A minibinder for a carboxymuconolactone decarboxylase-like protein

The binder covered a mostly helical surface where exposed leucine and isoleucine side chains lay among arginines and histidines, with glutamates at one edge. This surface belonged to a carboxymuconolactone decarboxylase-like domain-containing protein from the Terrabacteria group. All structures and binding effects described here were computed, not measured, and may be mistaken.

Target sequence: MTDRTPADAIRDRYRTTLGTVPQGVEDRLQLAGHLGRLPTEEALAALRHIVLTDNPLGPRIQQLVHFGQLLALNHPTPARIHARGALHTGATFTDLIGVTETALITAGVPAYALGTEIVAELVAAERT

Starting binder: GLSPSDRAFYEQFVFALDDEAMYSLEGMQAAYERGKRLLREKGDRLSPEERERLKRSLRFARVEIRAAEKEEARARQ

Predicted starting complex, target first:
């Protein structure tokens, strides 16, 4: 009988939600297993879940802050995903523009341009 | 109702619960295809509100995927 490892539990979550374990995740889990650092991966998964589902800001504000941070860090793909998360947790397109304008002050025109591009994309997708 | 697996997927996909695999093009495509399959095959097991949220999530995910595909195409030059 083969004992299940903590990495197998993490893999099962990705298989359940995506039907596959993306290669970047698999590579990271193999490295953590090799170096005896799987407890960090387990702690990360638990921490992310708590922060994203039990945040004292509530889900709407948490997603808006998340969106703004990703704009400022210039991470377009996660920014798009968390803009969607904000809309699904009660934020409005006007809320997203407010965050985008705030990012202009913090991180300049590149963050602002990215945020306006994302909001325009989502407004267009809503109409279709 | 939905199976536990389908319920977990729905919650993660619709509410953008942090799953870093959904930041890669491979993960985004897998989630999108699974979401389409859930709607097509088991949409009648969702409440009307859940079904509309899933449809909305799928529309947004398509935009996200197109944007990620453009970024990868530029990176290959």
């Amino acid at each position: 009988m083969t004992d299940r490892t903590p990495a197998d539990a993490i893999r099962d979550r990705y298989r359940t939600t995506l039907g596959t374990v993306p290669q970047g995740v698999e590579d990271r889990l193999q490295l953590a297993g090799h170096l005896g650092r799987l407890p960090t991966e387990e702690a990360l998964a638990a921490l992310r879940h708590i922060v994203l589902t039990d945040n004292p800001l509530g889900p709407r504000i948490q997603q808006l802050v998340h969106f703004g941070q990703l704009l400022a860090l210039n991470h377009p793909t996660p920014a798009r995903i968390h803009a969607r998360g904000a809309l699904h947790t009660g934020a409005t397109f006007t809320d997203l523009i407010g965050v985008t304008e705030t990012a202009l002050i913090t991180a300049g025109v590149p963050a602002y341009a990215l945020g306006t591009e994302i909001v325009a994309e989502l407004v267009a997708a809503e109409r279709t | 109702g939905l199976s536990p697996s389908d319920r977990a997927f729905y919650e993660q996909f619709v509410f953008a619960l942090d799953d870093e695999a959904m930041y890669s093009l491979e993960g985004m495509q897998a989630a999108y295809e699974r979401g389409k399959r859930l709607l097509r095959e088991k949409g009648d097991r969702l409440s009307p509100e859940e079904r509309e949220r899933l449809k909305r999530s799928l529309r947004f995910a398509r935009v996200e995927i197109r944007a990620a595909e453009k970024e990868e195409a530029r990176a290959r030059q």

The binder had 77 residues and three helices. Its first helix and the following loop met target residues including Thr17, Arg48 and His88, its second helix reached target Pro22, and its third lay along target Arg80, Arg84 and Glu126. Each round mutated the best binder so far, called the baseline.

Round 1 tried A31Y, and computed binding stayed about level. In the second helix, alanine had only grazed target Leu18, whereas tyrosine packed against it. However, binder Arg34 lost its hydrogen bond to the backbone of target Thr16, so gains and losses may have cancelled. The alanine was kept.

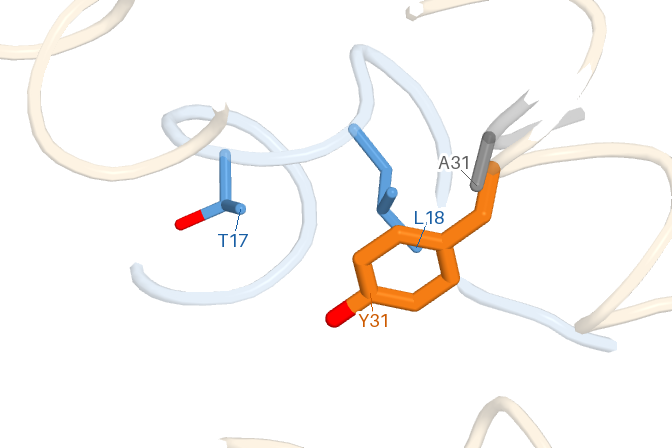
A31Y beside target Thr17 and Leu18, with the old side chain gray, the new one orange and target residues blue. These views use one predicted model apiece and draw its polar contacts as dashes; a bond that most other predictions lack is treated as absent in the text.

Round 2 made R74K, with a neutral predicted effect and no change of baseline. Neither side chain made a lasting target contact from this spot late in the third helix, which probably explained the indifference.

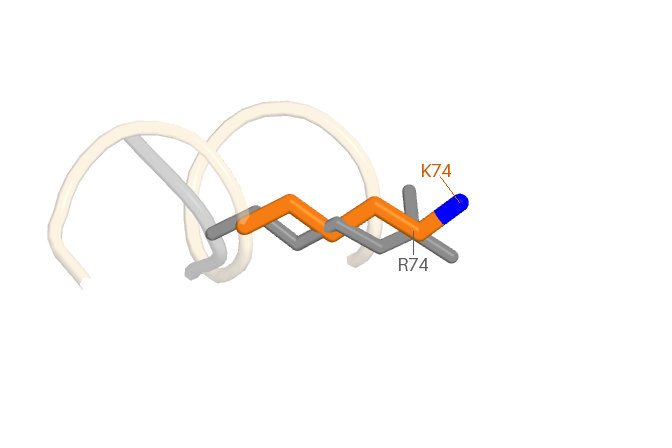
R74K, with no target residue near enough to be drawn.

In round 3, R34K left computed binding essentially unchanged and was set aside. The second-helix arginine had hydrogen bonded to the backbone of target Thr16, while lysine only brushed that stretch. The bond appeared dispensable, though small packing changes in the binder's loop may have compensated.

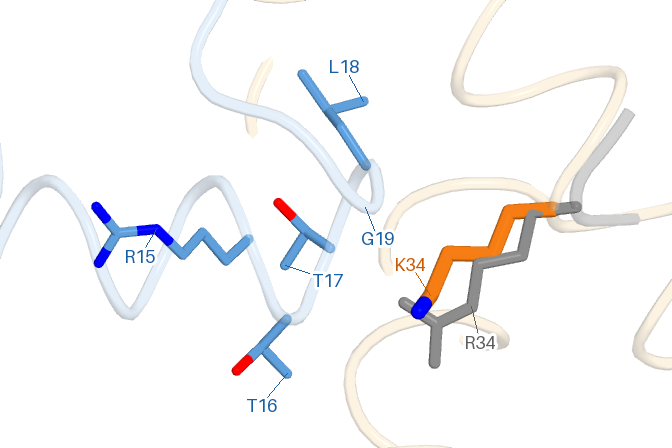
R34K beside target residues Arg15 through Gly19.

Round 4 tested R59E, and the predicted effect was negative. From the third helix, arginine had formed a salt bridge with target Glu126 and a hydrogen bond to the backbone of target Ala125. Glutamate could supply neither and probably repelled this acidic edge. The variant could not be placed reliably on the target, and arginine stayed.

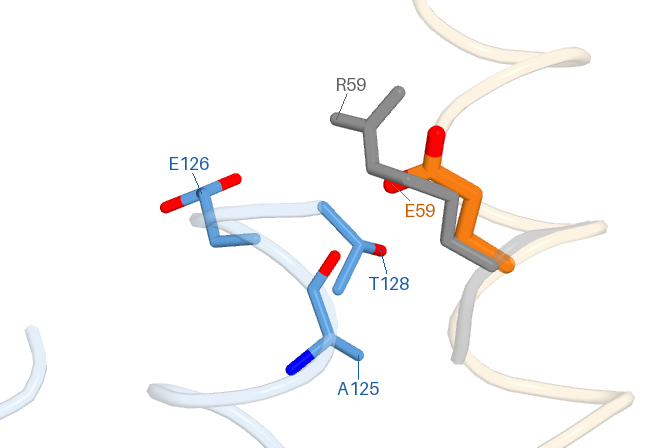
R59E with target Ala125, Glu126 and Thr128.

With D18E in round 5, computed binding hardly moved. The loop aspartate had formed a salt bridge with target Arg48, and the longer glutamate paired with target Arg84 instead. Exchanging one arginine partner for another seemed an even trade, and the baseline stood.

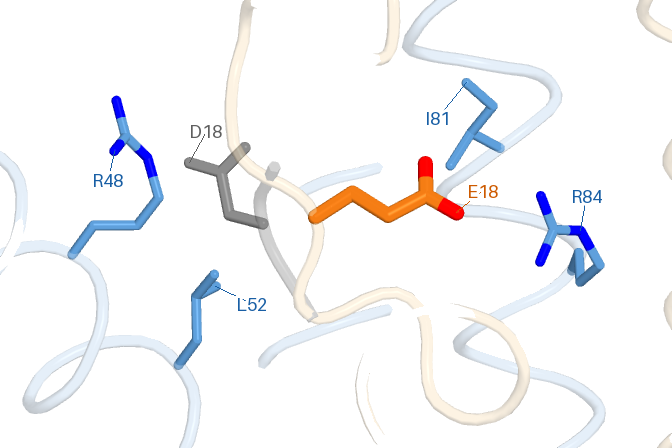
D18E among target Arg48, Leu52, Ile81 and Arg84.

Round 6 introduced S57A, and computed binding went up. The third-helix serine had hydrogen bonded to target His88, while alanine only skimmed it and target Arg84. In exchange, that histidine gained a hydrogen bond from the backbone of binder Val14 and packing from binder Phe60. Removing the hydroxyl may have freed it to settle against better partners, and alanine also suits helices. This became the baseline.

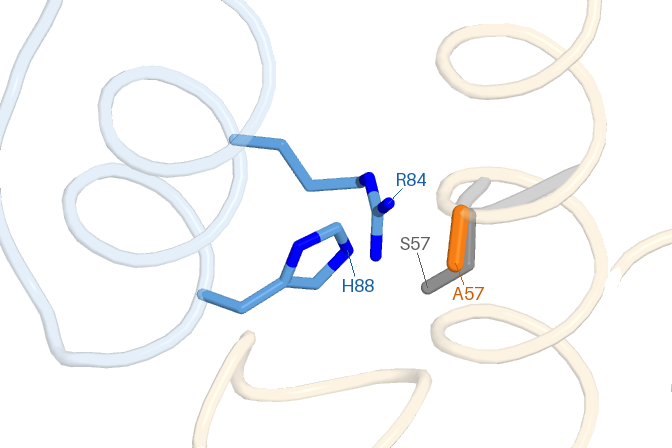
S57A beside target Arg84 and His88.

Round 7 tried S5D, whose predicted effect was negligible. Early in the first helix, serine's hydrogen bond to the backbone of target Thr16 gave way to aspartate resting against the same residue. The mutation was not adopted in this round.

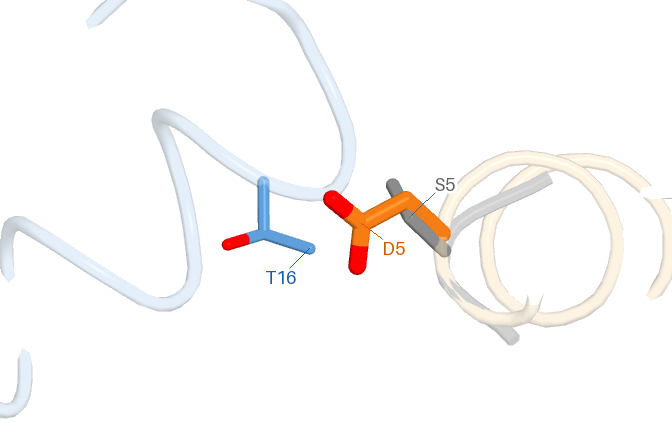
S5D next to target Thr16.

Round 8 combined D18V+E26H+A57Y, and computed binding went down. The loop valine, like the aspartate in this baseline, scarcely reached target Arg48 and Leu52. In the second helix, histidine kept glutamate's contact with target Pro22 but lost its hydrogen bond to the backbone of target Gln23. Tyrosine pressed against target Arg84 and His88, and binder Val14 lost its bond to that histidine. Crowding was plausible, but no single mutation could be blamed, and all were dropped.

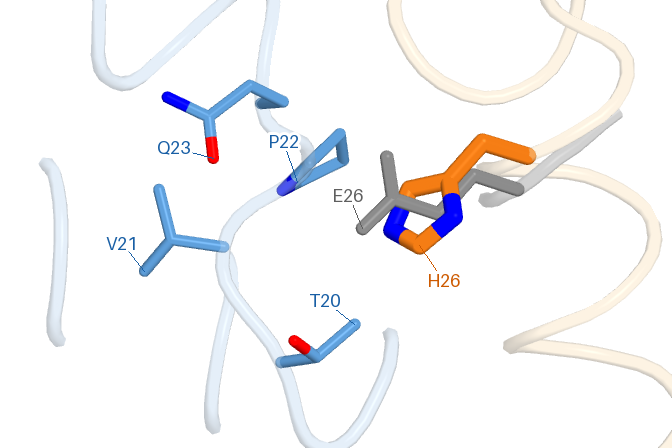
E26H with target Thr20, Val21, Pro22 and Gln23.

For D19H+R34M+R59P in round 9, the predicted effect was strongly negative. The original residues had hydrogen bonded, respectively, to target Tyr14, the target backbone at Thr16 and Thr17, and the target backbone at Ala125. Proline also removed the charge facing target Glu126 and may have distorted the third helix. No dependable model of the complex emerged to separate these causes, and the set was discarded.

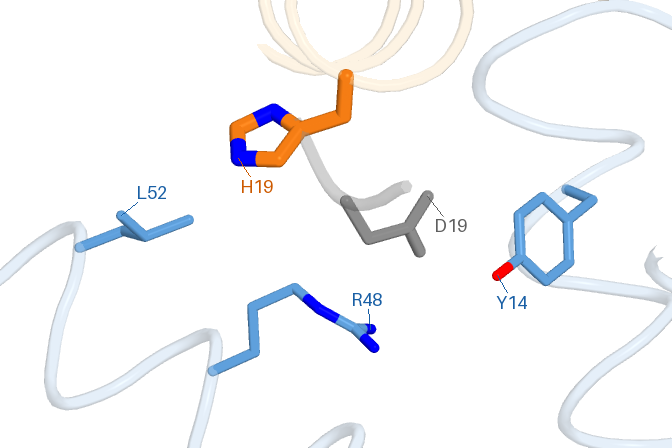
D19H, overlaid on the earlier design's pose, with target Tyr14, Arg48 and Leu52.

Round 10 made M22W+A57W+F60V, and computed binding went down sharply. Binder Met22 had rested on target Leu18, while binder Phe60 had spanned target Arg84, Leu87, His88, Leu122 and Ala125. Valine probably could not fill that patch, and either tryptophan may have been too bulky. The variant's placement was uncertain, and the baseline held.

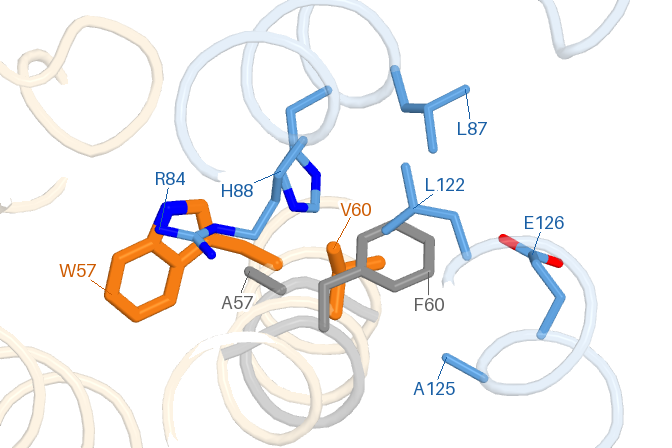
F60V and A57W with target Arg84, Leu87, His88, Leu122, Ala125 and Glu126.

In round 11, E20Q+E26N+R56K had a large negative predicted effect and was rejected. Binder Glu20 and Arg56 had made salt bridges with target Arg28 and Glu126, respectively, and binder Glu26 had met target Pro22 and Gln23. Losing two acids near an arginine-rich surface may have hurt, but without a trustworthy bound structure the cause remained open.

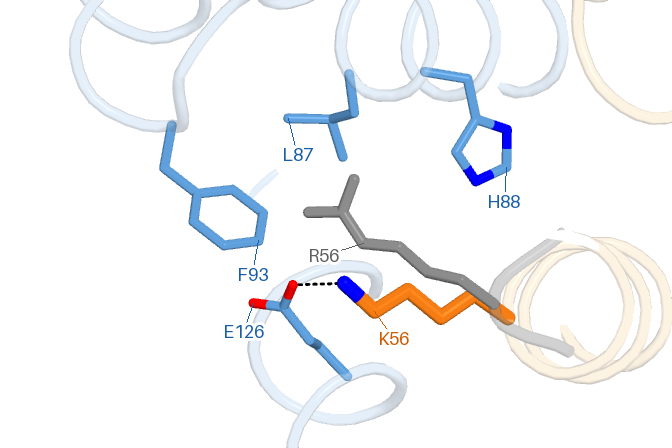
R56K with target Leu87, His88, Phe93 and Glu126.

Round 12 tested D19P, and computed binding went up greatly. The loop aspartate had hydrogen bonded to target Tyr14, whereas proline lay against target Ile81 and His82. Its neighbors adjusted: binder Leu17 gained contact with target Gln63 and binder Asp18 with target Leu52, although binder Ala16 left target Ile81. Proline restricts the backbone and offers a nonpolar ring, so it may have both shaped the loop and improved its fit. It joined S57A in the baseline.

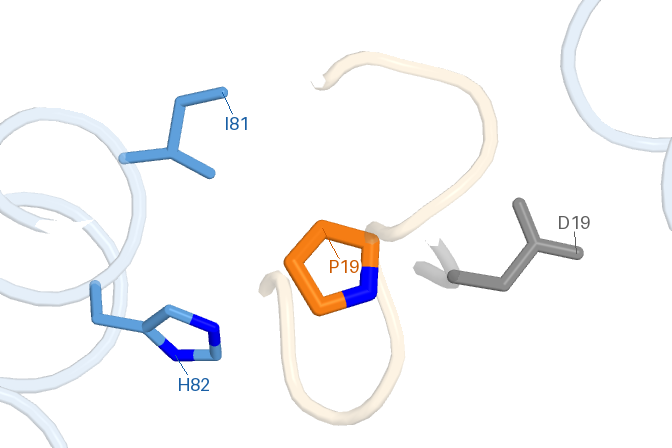
D19P beside target Ile81 and His82, with the old binder overlaid on the new pose.

Round 13 brought S5D+Q12F+M28L, and the predicted effect was positive. Aspartate met target Thr16, where serine now had no stable contact. Also in the first helix, phenylalanine covered target Thr17 and Leu18, where glutamine had only grazed the threonine. In the second helix, leucine touched target Thr77 more lightly than methionine had. The aromatic packing was an appealing explanation, but it was never tested alone. All three entered the baseline.

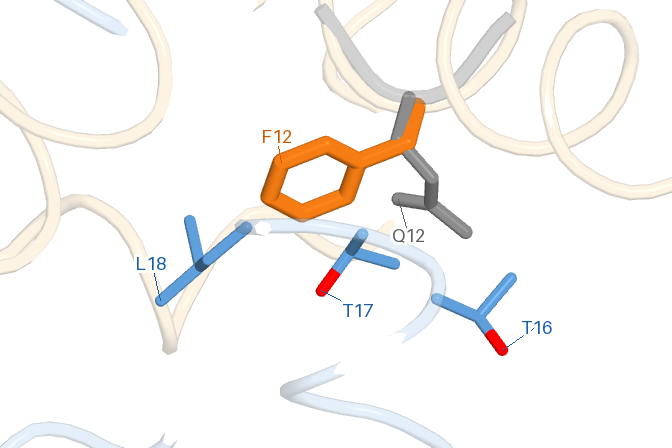
Q12F with target Thr16, Thr17 and Leu18.

In round 14, A31V sent computed binding steeply down, so alanine stayed. Valine made only glancing contact with target Thr17 and Leu18, but binder Phe12 lost its packing on that leucine. Size alone was a doubtful explanation, since tyrosine had been tolerated here, albeit before Q12F. Valine branches close to the backbone, which may have strained the helix or displaced the nearby ring.

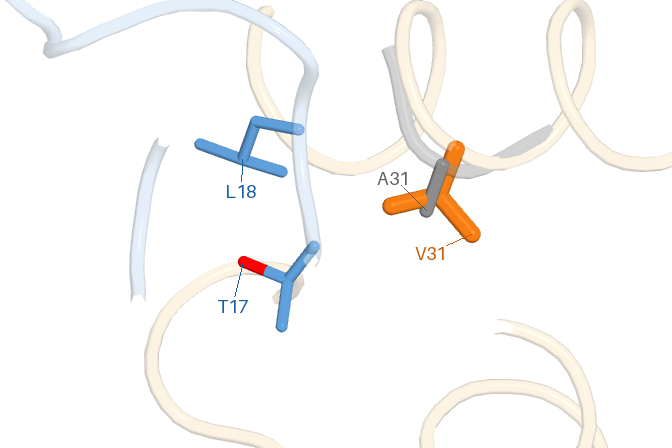
A31V beside target Thr17 and Leu18.

Round 15 combined E26K+F60K+A67D, with a strongly negative predicted effect. The mutations reversed a charge beside target Pro22, replaced the ring on target Leu87 and Leu122 with lysine, and put an acid where alanine had met target Arg80. Burying lysine would probably be costly, but the complex could not be modelled with confidence and the effects were inseparable. None was kept.

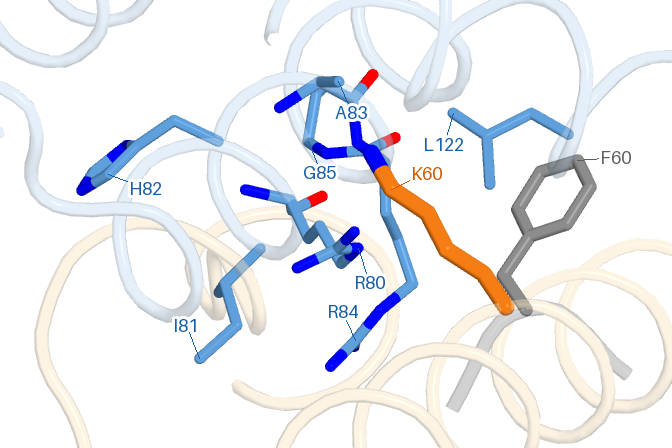
F60K, overlaid on the earlier design's pose, with target Arg80 through Gly85 and Leu122.

Round 16 tried A57Q, and computed binding went down a long way. Unlike the small alanine, glutamine packed against target Arg84 and His88 and hydrogen bonded to the arginine. Yet the backbone bond from binder Val14 to target His88 disappeared, as it had in the variant carrying A57Y. The new contacts apparently came at the expense of a better arrangement, and alanine remained.

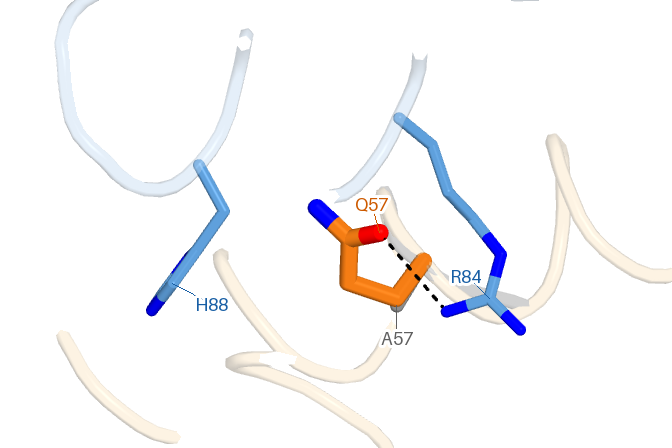
A57Q beside target Arg84 and His88.

Round 17 made A8N+L17I+A21Y, and the predicted effect was large and negative. The first-helix asparagine added only a faint touch on target Thr16. In the loop, isoleucine gave up leucine's packing on target Pro59 and Gln63 and merely brushed target Thr53. Tyrosine kept alanine's partners, target Tyr14 and Leu18, but binder Glu20 lost its hydrogen bond to the former. The loop's fit may have suffered from either change, and the set was dropped.

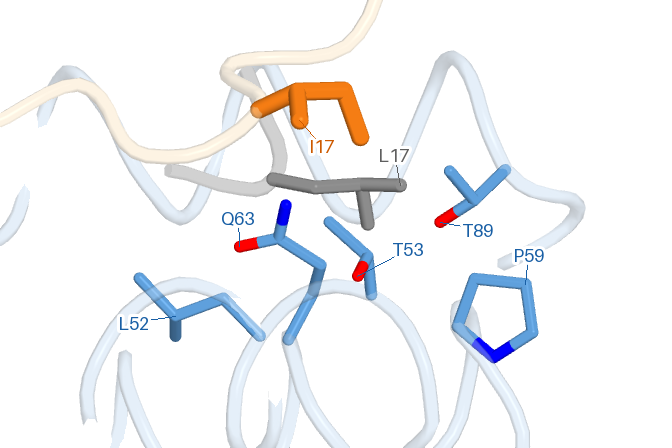
L17I among target Leu52, Thr53, Pro59, Gln63 and Thr89.

The best design was the baseline from round 13, carrying S5D+Q12F+D19P+M28L+S57A. Its predicted binding was far better than the starting binder's, and its interface was modelled with confidence.

Final binder: GLSPDDRAFYEFFVFALDPEAMYSLEGLQAAYERGKRLLREKGDRLSPEERERLKRALRFARVEIRAAEKEEARARQ

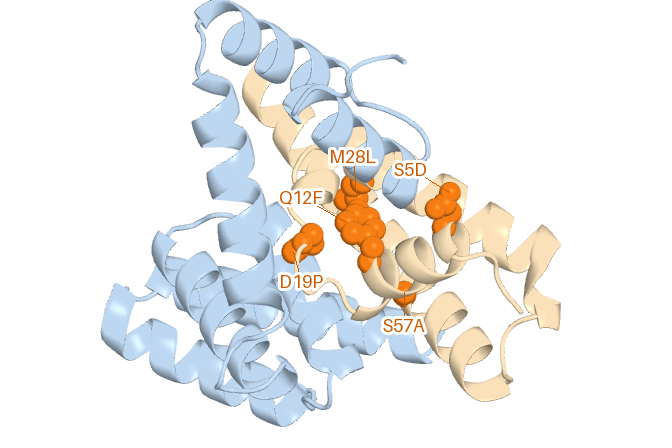
The whole final complex, with the target pale blue, the binder pale orange and side chains that differ from the start as orange spheres.

Against this target, the predictions favored a closely fitted binder loop, with Pro19 against target Ile81 and His82, and a small Ala57 that left target His88 free to bond with the binder's backbone. They also preferred arginine to an acid at binder position 59, near target Glu126. Evidence from combined mutations, and therefore less certain, supported binder Phe60 on the patch around target Leu87 and Leu122, binder Phe12 over target Thr17 and Leu18, and binder Leu17 against target Pro59 and Gln63. The same caution applied to the salt bridges from binder Glu20 and Arg56 to target Arg28 and Glu126.

Binder positions 18, 34 and 74 tolerated swaps that preserved charge. The predictions disfavored valine at binder position 31 and larger side chains at 57, even one that added a hydrogen bond of its own.